The surface this binder covers on human mitochondrial oxaloacetate tautomerase FAHD1 runs from a set of largely hydrophobic strands, across neighbouring loops, to helices bearing charged and aromatic side chains. Our 93-residue minibinder lays its extended N-terminal segment along the strands and rests two helices on the surface nearby. Every structure and outcome here comes from computation, and no affinity has been measured.

The target sequence: ADHVREMRSAVLSEPVLFLKPSTAYAPEGSPILMPAYTRNLHHELELGVVMGKRCRAVPEAAAMDYVGGYALCLDMTARDVQDECKKKGLPWTLAKSFTASCPVSAFVPKEKIPDPHKLKLWLKVNGELRQEGETSSMIFSIPYIISYVSKIITLEEGDIILTGTPKGVGPVKENDEIEAGIHGLVSMTFKVEKPEY

The starting binder: RRIIIIGGEGGFLHFDDDVVFDDEESEEFLREAEEFFRRHAENPSEETREFQLRLLRQLVDEMEKRGNRRVAERLLALYEEIKEEHRRRRRRQ

Co-folded model of the target and the binder:
């Protein structure tokens, strides 16, 4: 059942979209803040596609012309809250859109990545490898994703599209150190903290 | 600047080791795979078709590796069908 469910995710016909606001960004040097309303905060390692110019309803063949570059991102998710939202049919805002829920690496210009489907992403928690994946294993191609999203949401310069996460998502807790990177290109380190409120 | 998320906790092809699909799981997976790849084949760009073929080949190889021979054979048949349709479209263009 779990394996069939994973394969169903692999062959679903349309991407599922969520938004994080700009206040979700956490640059390196900033902590990941664990919201008080979750007991099960998860990491999700994702390649971010950074838009280089305004992009509205573009065909796949033109989509890559609109890319400015890439950044490695974490889609920090309050998993227990997300499960409740799914069960109740509620928007996922509390689970996905909280402050510092998107740690982000330094920008990598597109010229440094000739083929974004030939990247190796990795994530460690306290030195232990938790996620590792090659972007050649993504279910939806980056041109397809850009074209699809641009027909629904006009993309602006600087918007980032998170393109999915490899297996191994899982919990973090206060004082955990998360390190993640794109092999040979960029890495970043964050510490998980609880806010004092 | 906004952050737009695709796929939630998924988005990468992967399989847990050690699981062999039973007949019901196999048929469900094959139905969903066929629907996914045929839908994306209806009016796909040349790049999407090539990406689909690469992804489907990865699925075939993974099922063969796991010993899911029936699933692998059915996926390979789908791969060959889409590949031939891709060639016909390239020749017409």
């Amino acid at each position: 059942a779990d394996h069939v469910r994973e394969m169903r995710s692999a062959v679903l016909s349309e991407p599922v979209l969520f938004l994080k606001p700009s206040t979700a960004y956490a640059p390196e040097g900033s902590p990941i803040l664990m919201p008080a309303y979750t007991r099960n905060l998860h990491h999700e390692l994702e390649l971010g596609v950074v838009m280089g110019k305004r992009c509205r309803a573009v065909p796949e063949a033109a989509a890559m012309d609109y890319v400015g570059g890439y950044a490695l991102c974490l889609d920090m998710t309050a998993r227990d809250v997300q499960d409740e939202c799914k069960k109740k049919g509620l928007p996922w805002t509390l689970a996905k859109s909280f402050t510092a829920s998107c740690p982000v690496s330094a920008f990598v210009p597109k010229e440094k990545i000739p083929d974004p489907h030939k990247l190796k992403l990795w994530l460690k928690v306290n030195g232990e490898l938790r996620q590792e994946g090659e972007t050649s294993s993504m279910i939806f191609s980056i041109p397809y994703i850009i074209s699809y999203v641009s027909k629904i949401i006009t993309l602006e310069e600087g918007d980032i599209i998170l393109t999915g996460t490899p297996k191994g998502v899982g919990p973090v807790k206060e004082n955990d150190e998360i390190e993640a990177g794109i092999h040979g290109l960029v890495s970043m380190t964050f510490k998980v903290e609880k806010p004092e409120y | 600047r906004r952050i737009i998320i695709i796929g939630g906790e998924g988005g990468f092809l992967h399989f847990d080791d050690d699981v062999v699909f039973d007949d019901e799981e196999s048929e469900e997976f094959l139905r969903e795979a066929e629907e996914f790849f045929r839908r994306h084949a209806e009016n796909p760009s040349e790049e999407t078709r090539e990406f689909q073929l690469r992804l489907l080949r990865q699925l075939v190889d993974e099922m063969e590796k796991r010993g899911n021979r029936r699933v692998a054979e059915r996926l390979l048949a789908l791969y060959e069908e889409i590949k031939e349709e891709h060639r016909r479209r390239r020749r017409r263009q």

Mutations always refer to the binder. Each mutant is compared with the running best, initially the starting design.

Does I5E hurt the binder's binding?

Prediction: Yes, it hurts binding. In the extended segment, binder I5 lies against target F18, K20, D75 and L162. Glutamate forms a salt bridge with target K96, but leaves K20 and L162 and sits near the acidic E44, E46 and D75. Repulsion and lost hydrophobic packing probably outweigh the new bridge, and isoleucine stays.

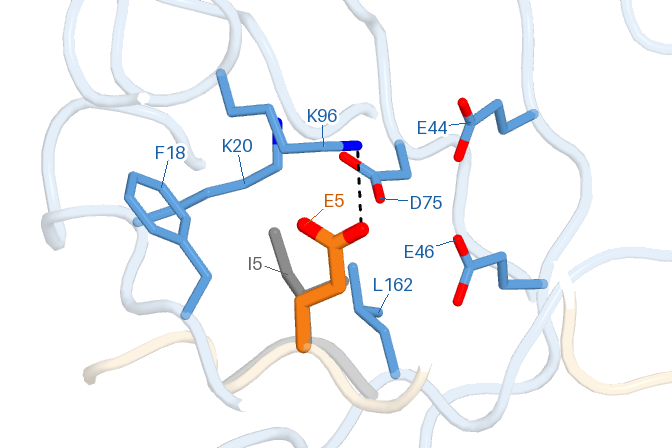
I5E among target F18, E44, E46, D75, K96 and L162, with the old side chain gray, the new one orange and target residues blue. These views use one predicted model apiece and draw its polar contacts as dashes; the description keeps to bonds found in a majority of the models.

Is complex formation with the target favoured or disfavoured by R2H?

Prediction: Neither; formation is about the same. Histidine gives up the arginine's salt bridge to target D159 and touches target L19, while the binder backbone keeps its hydrogen bonds to target D159 and I160. The bridge appears dispensable here, but the mutation is not kept.

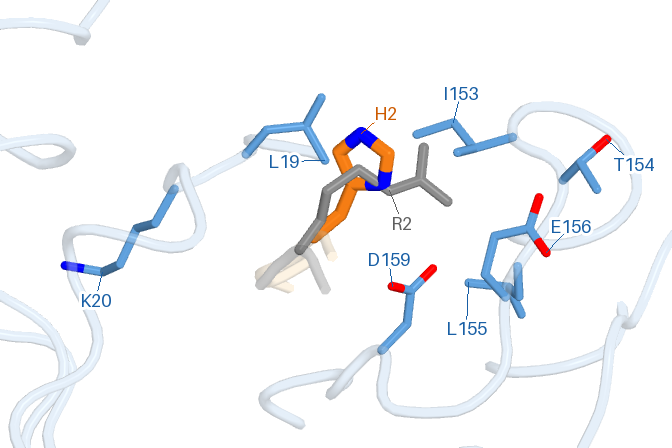
R2H beside target L19, T154 and D159.

How would you classify F12W: affinity-enhancing, affinity-reducing or neutral?

Prediction: Neutral. Binder F12 sits in a loop, nestled among target residues that include T135, M138 and P166. Tryptophan reaches further, to target L121 and G133, and hydrogen-bonds to the backbone of G164. Losses nearby, including the backbone bond from binder G10 to target T165, may offset those gains. Phenylalanine remains.

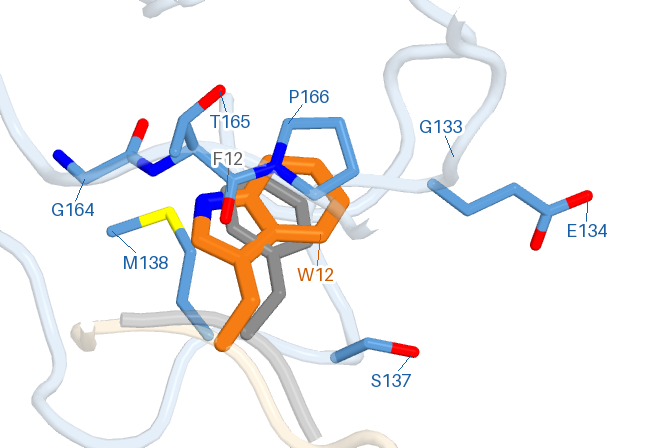
F12W with target G133, M138, G164 and P166.

In your view, is E9M a gain or a loss for binding?

Prediction: Seemingly neither; a wash. This binder loop position trades a salt bridge with target R79 for nonpolar contact with target P15 and F140. The binder also shifts on the target, so the result reflects more than a local exchange. The running best is unchanged.

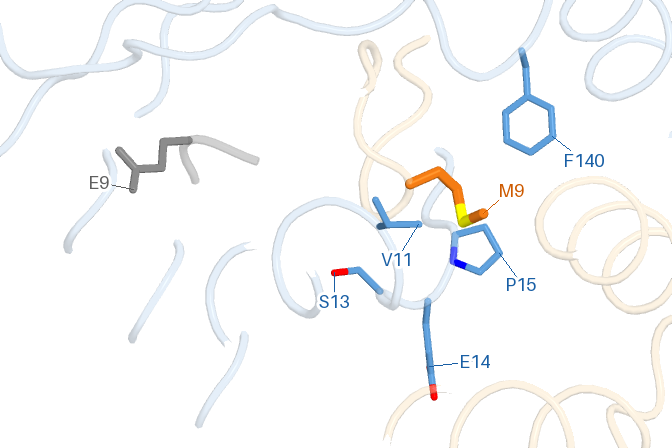
E9M near target P15 and F140, with the old binder laid onto the new pose.

Do R1Y and E32A together hurt binding?

Prediction: No, binding is essentially unchanged. Tyrosine at the binder's tip touches target G158, as arginine does. In the first helix, alanine drops the salt bridge to target R8 and meets target L12 instead. The mutations could each be harmless or could cancel, and neither is carried forward.

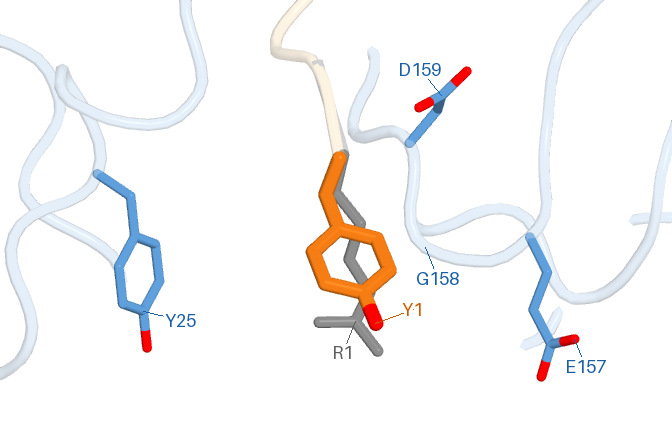
R1Y beside target Y25, E157, G158 and D159.

Is complex formation favoured or disfavoured by V19F with F51H?

Prediction: Favoured. Binder loop residue 19 contacts target H3 both before and after. In the second helix, H51 keeps the phenylalanine's contacts with target H117, M138 and S141, exchanges I139 and F140 for S136, and adds a hydrogen bond to the M138 backbone. A ring that can both pack and hydrogen-bond plausibly suits this partly polar patch, although we cannot credit either mutation alone. Both enter the running best.

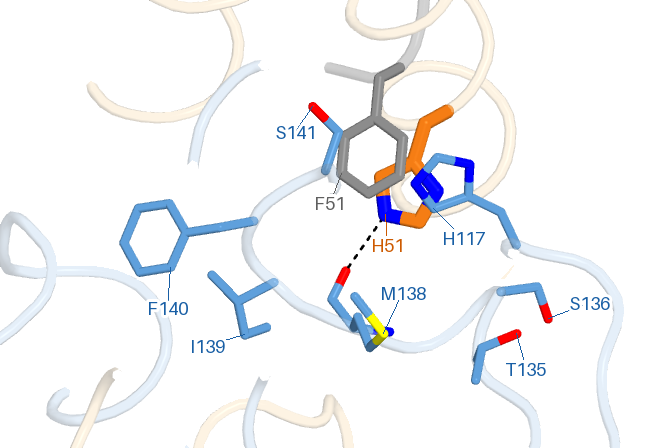
F51H among target H117, S136, M138 and S141.

Would you call S45H affinity-enhancing, affinity-reducing or neutral?

Prediction: Affinity-enhancing. In the loop between the binder's first two helices, serine touches target E60, whereas histidine reaches A61 as well. The larger polar side chain may cover this part of the target helix more fully while remaining compatible with its acid. S45H joins V19F and F51H.

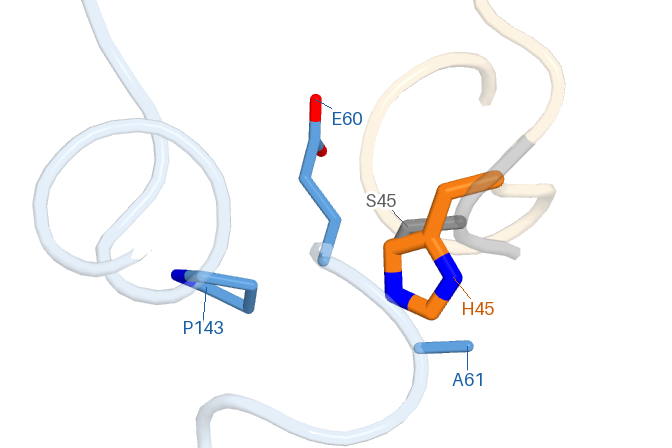
S45H near target E60, A61 and P143.

Would you say F12Y is a gain or a loss for binding?

Prediction: Seemingly a wash. Tyrosine retains the phenylalanine's contacts and adds target E134. Taken with the tryptophan mutant, this suggests that the site accepts different aromatic rings without rewarding extra size or polarity. The binder keeps F12.

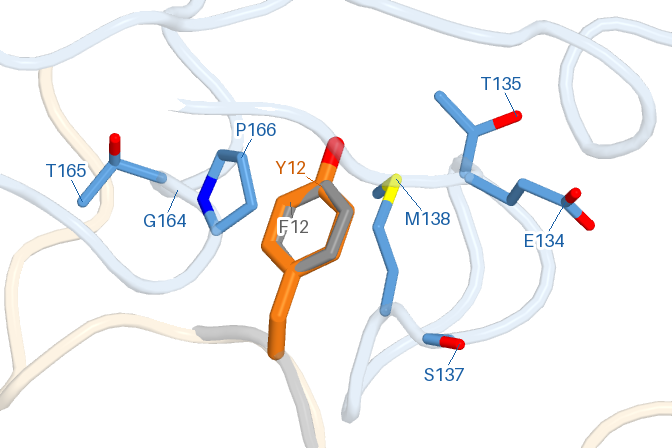
F12Y among target E134, T135, M138 and P166.

Does combining I4H with E32Q hurt binding?

Prediction: No, binding stays much the same. Binder I4 lies among target L19, V149, L155 and I161; histidine leaves these hydrophobic partners and hydrogen-bonds to target D159. Binder Q32 loses the salt bridge to target R8 and only grazes L12. The binder also repositions, and new contacts from its I5 and I6 may compensate. The pair is not adopted.

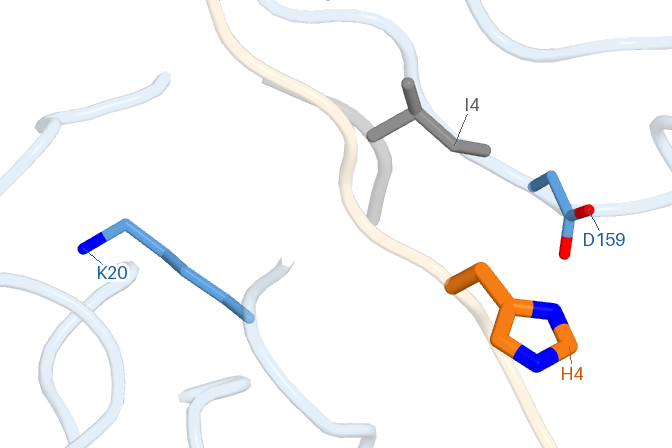
I4H near target K20 and D159, with the old binder superimposed on the new pose.

Is complex formation favoured or disfavoured by E32Q alone?

Prediction: Slightly favoured. Binder E32 rests against target R8 and L12 and forms a salt bridge with R8, while glutamine makes no lasting contact with the target. The contacts do not explain the gain, though all the mutants at this position suggest that the bridge is unnecessary. E32Q is carried forward.

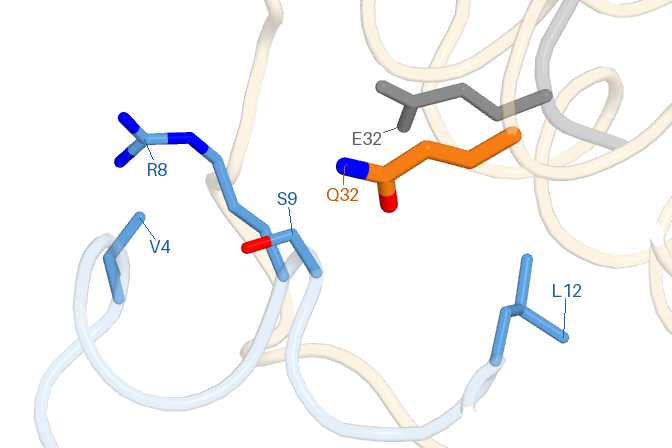
E32Q with target V4, R8, S9 and L12.

Where does F36Y belong: affinity-enhancing, affinity-reducing or neutral?

Prediction: Neutral. From the first helix, binder F36 meets a hydrophobic patch of target L12, I139 and F140. Tyrosine loses I139 but holds the others, apparently preserving enough of the packing. Phenylalanine stays.

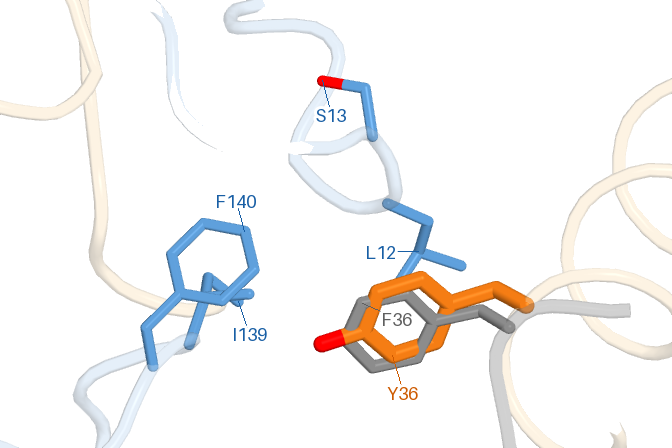
F36Y beside target L12, I139 and F140.

Would you kindly tell me whether N43E is a gain or a loss for binding?

Prediction: Seemingly a large loss. Binder N43, in the loop between the helices, hydrogen-bonds to target E60. Its amide can donate such a bond, whereas a charged glutamate cannot and instead sets one negative charge beside another. That switch from attraction to repulsion is the likely cause, and N43 is retained.

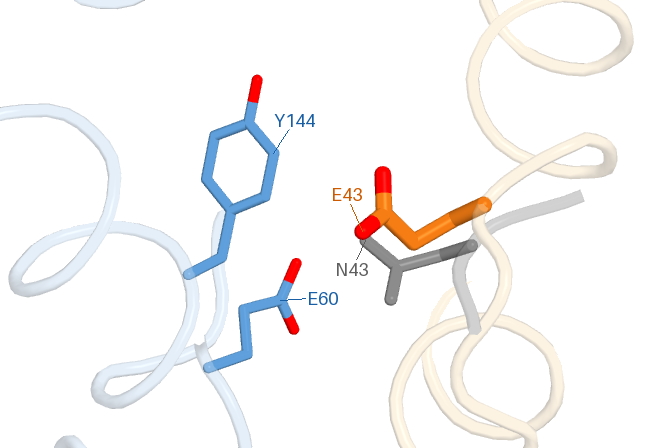
N43E near target E60 and Y144.

Do R2H and T48Y together hurt binding?

Prediction: Yes, they hurt it. Binder H2 again lacks the salt bridge to target D159, making backbone hydrogen bonds instead. In the second helix, tyrosine replaces the threonine's hydrogen bonds to target E60 and S141 with packing against Y144, while binder H40 loses hold of target F140 and Y144. Suspicion falls on T48Y because R2H alone is neutral, but that comparison uses an earlier design. Neither mutation is kept.

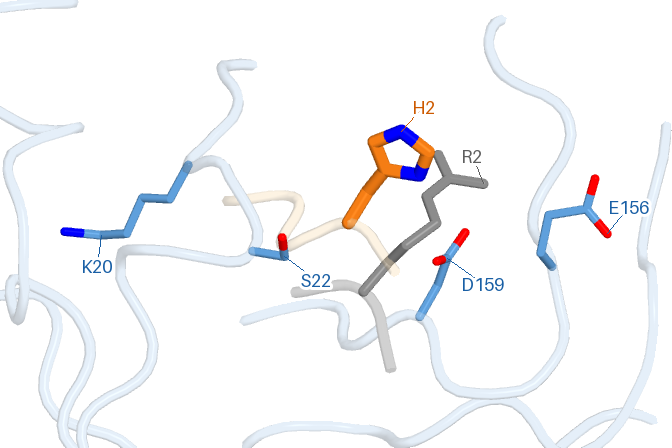
R2H with target K20, S22, E156 and D159.

Does T48W favour or disfavour complex formation?

Prediction: It strongly disfavours it. Tryptophan touches target E60, F140, S141 and Y144, yet the threonine's hydrogen bonds disappear and the binder is displaced. Both mutants with a large ring here lose those bonds and fare worse, which suggests a site suited to a small polar side chain. T48 stays.

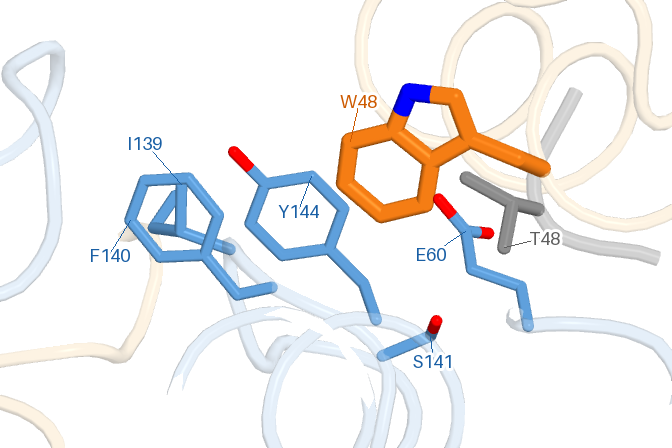
T48W among target E60, F140, S141 and Y144, with the old binder laid onto the new pose.

The best design overall carries V19F, E32Q, S45H and F51H. Its predicted binding is far better than that of the starting design, with moderate confidence in the modelled interface.

Its sequence: RRIIIIGGEGGFLHFDDDFVFDDEESEEFLRQAEEFFRRHAENPHEETREHQLRLLRQLVDEMEKRGNRRVAERLLALYEEIKEEHRRRRRRQ

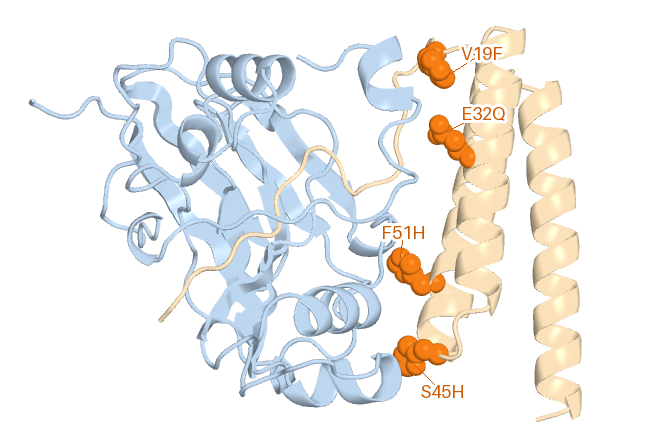
The whole final complex, with the target pale blue, the binder pale orange and side chains that differ from the start as orange spheres.

So what does this target want from a binder? Along its strands, the predictions favour an extended segment that offers backbone hydrogen bonds and hydrophobic side chains, notably binder I5. Aromatic rings at binder positions 12 and 36 cover the target around M138 and F140, and phenylalanine serves as well as the alternatives tried. Binder positions 2 and 9 tolerate losing their salt bridges, and position 32 slightly prefers glutamine to glutamate.

Around target E60 and S141, the predictions favour well-fitted polar groups on the binder: a hydrogen-bond donor at 43, histidine at 45 and a small hydroxyl-bearing residue at 48. Histidine at 51 and phenylalanine at 19 are favoured as a pair. They argue against acids at binder positions 5 and 43, where the target already presents negative charge, and against bulky rings at 48, however much surface those rings touch.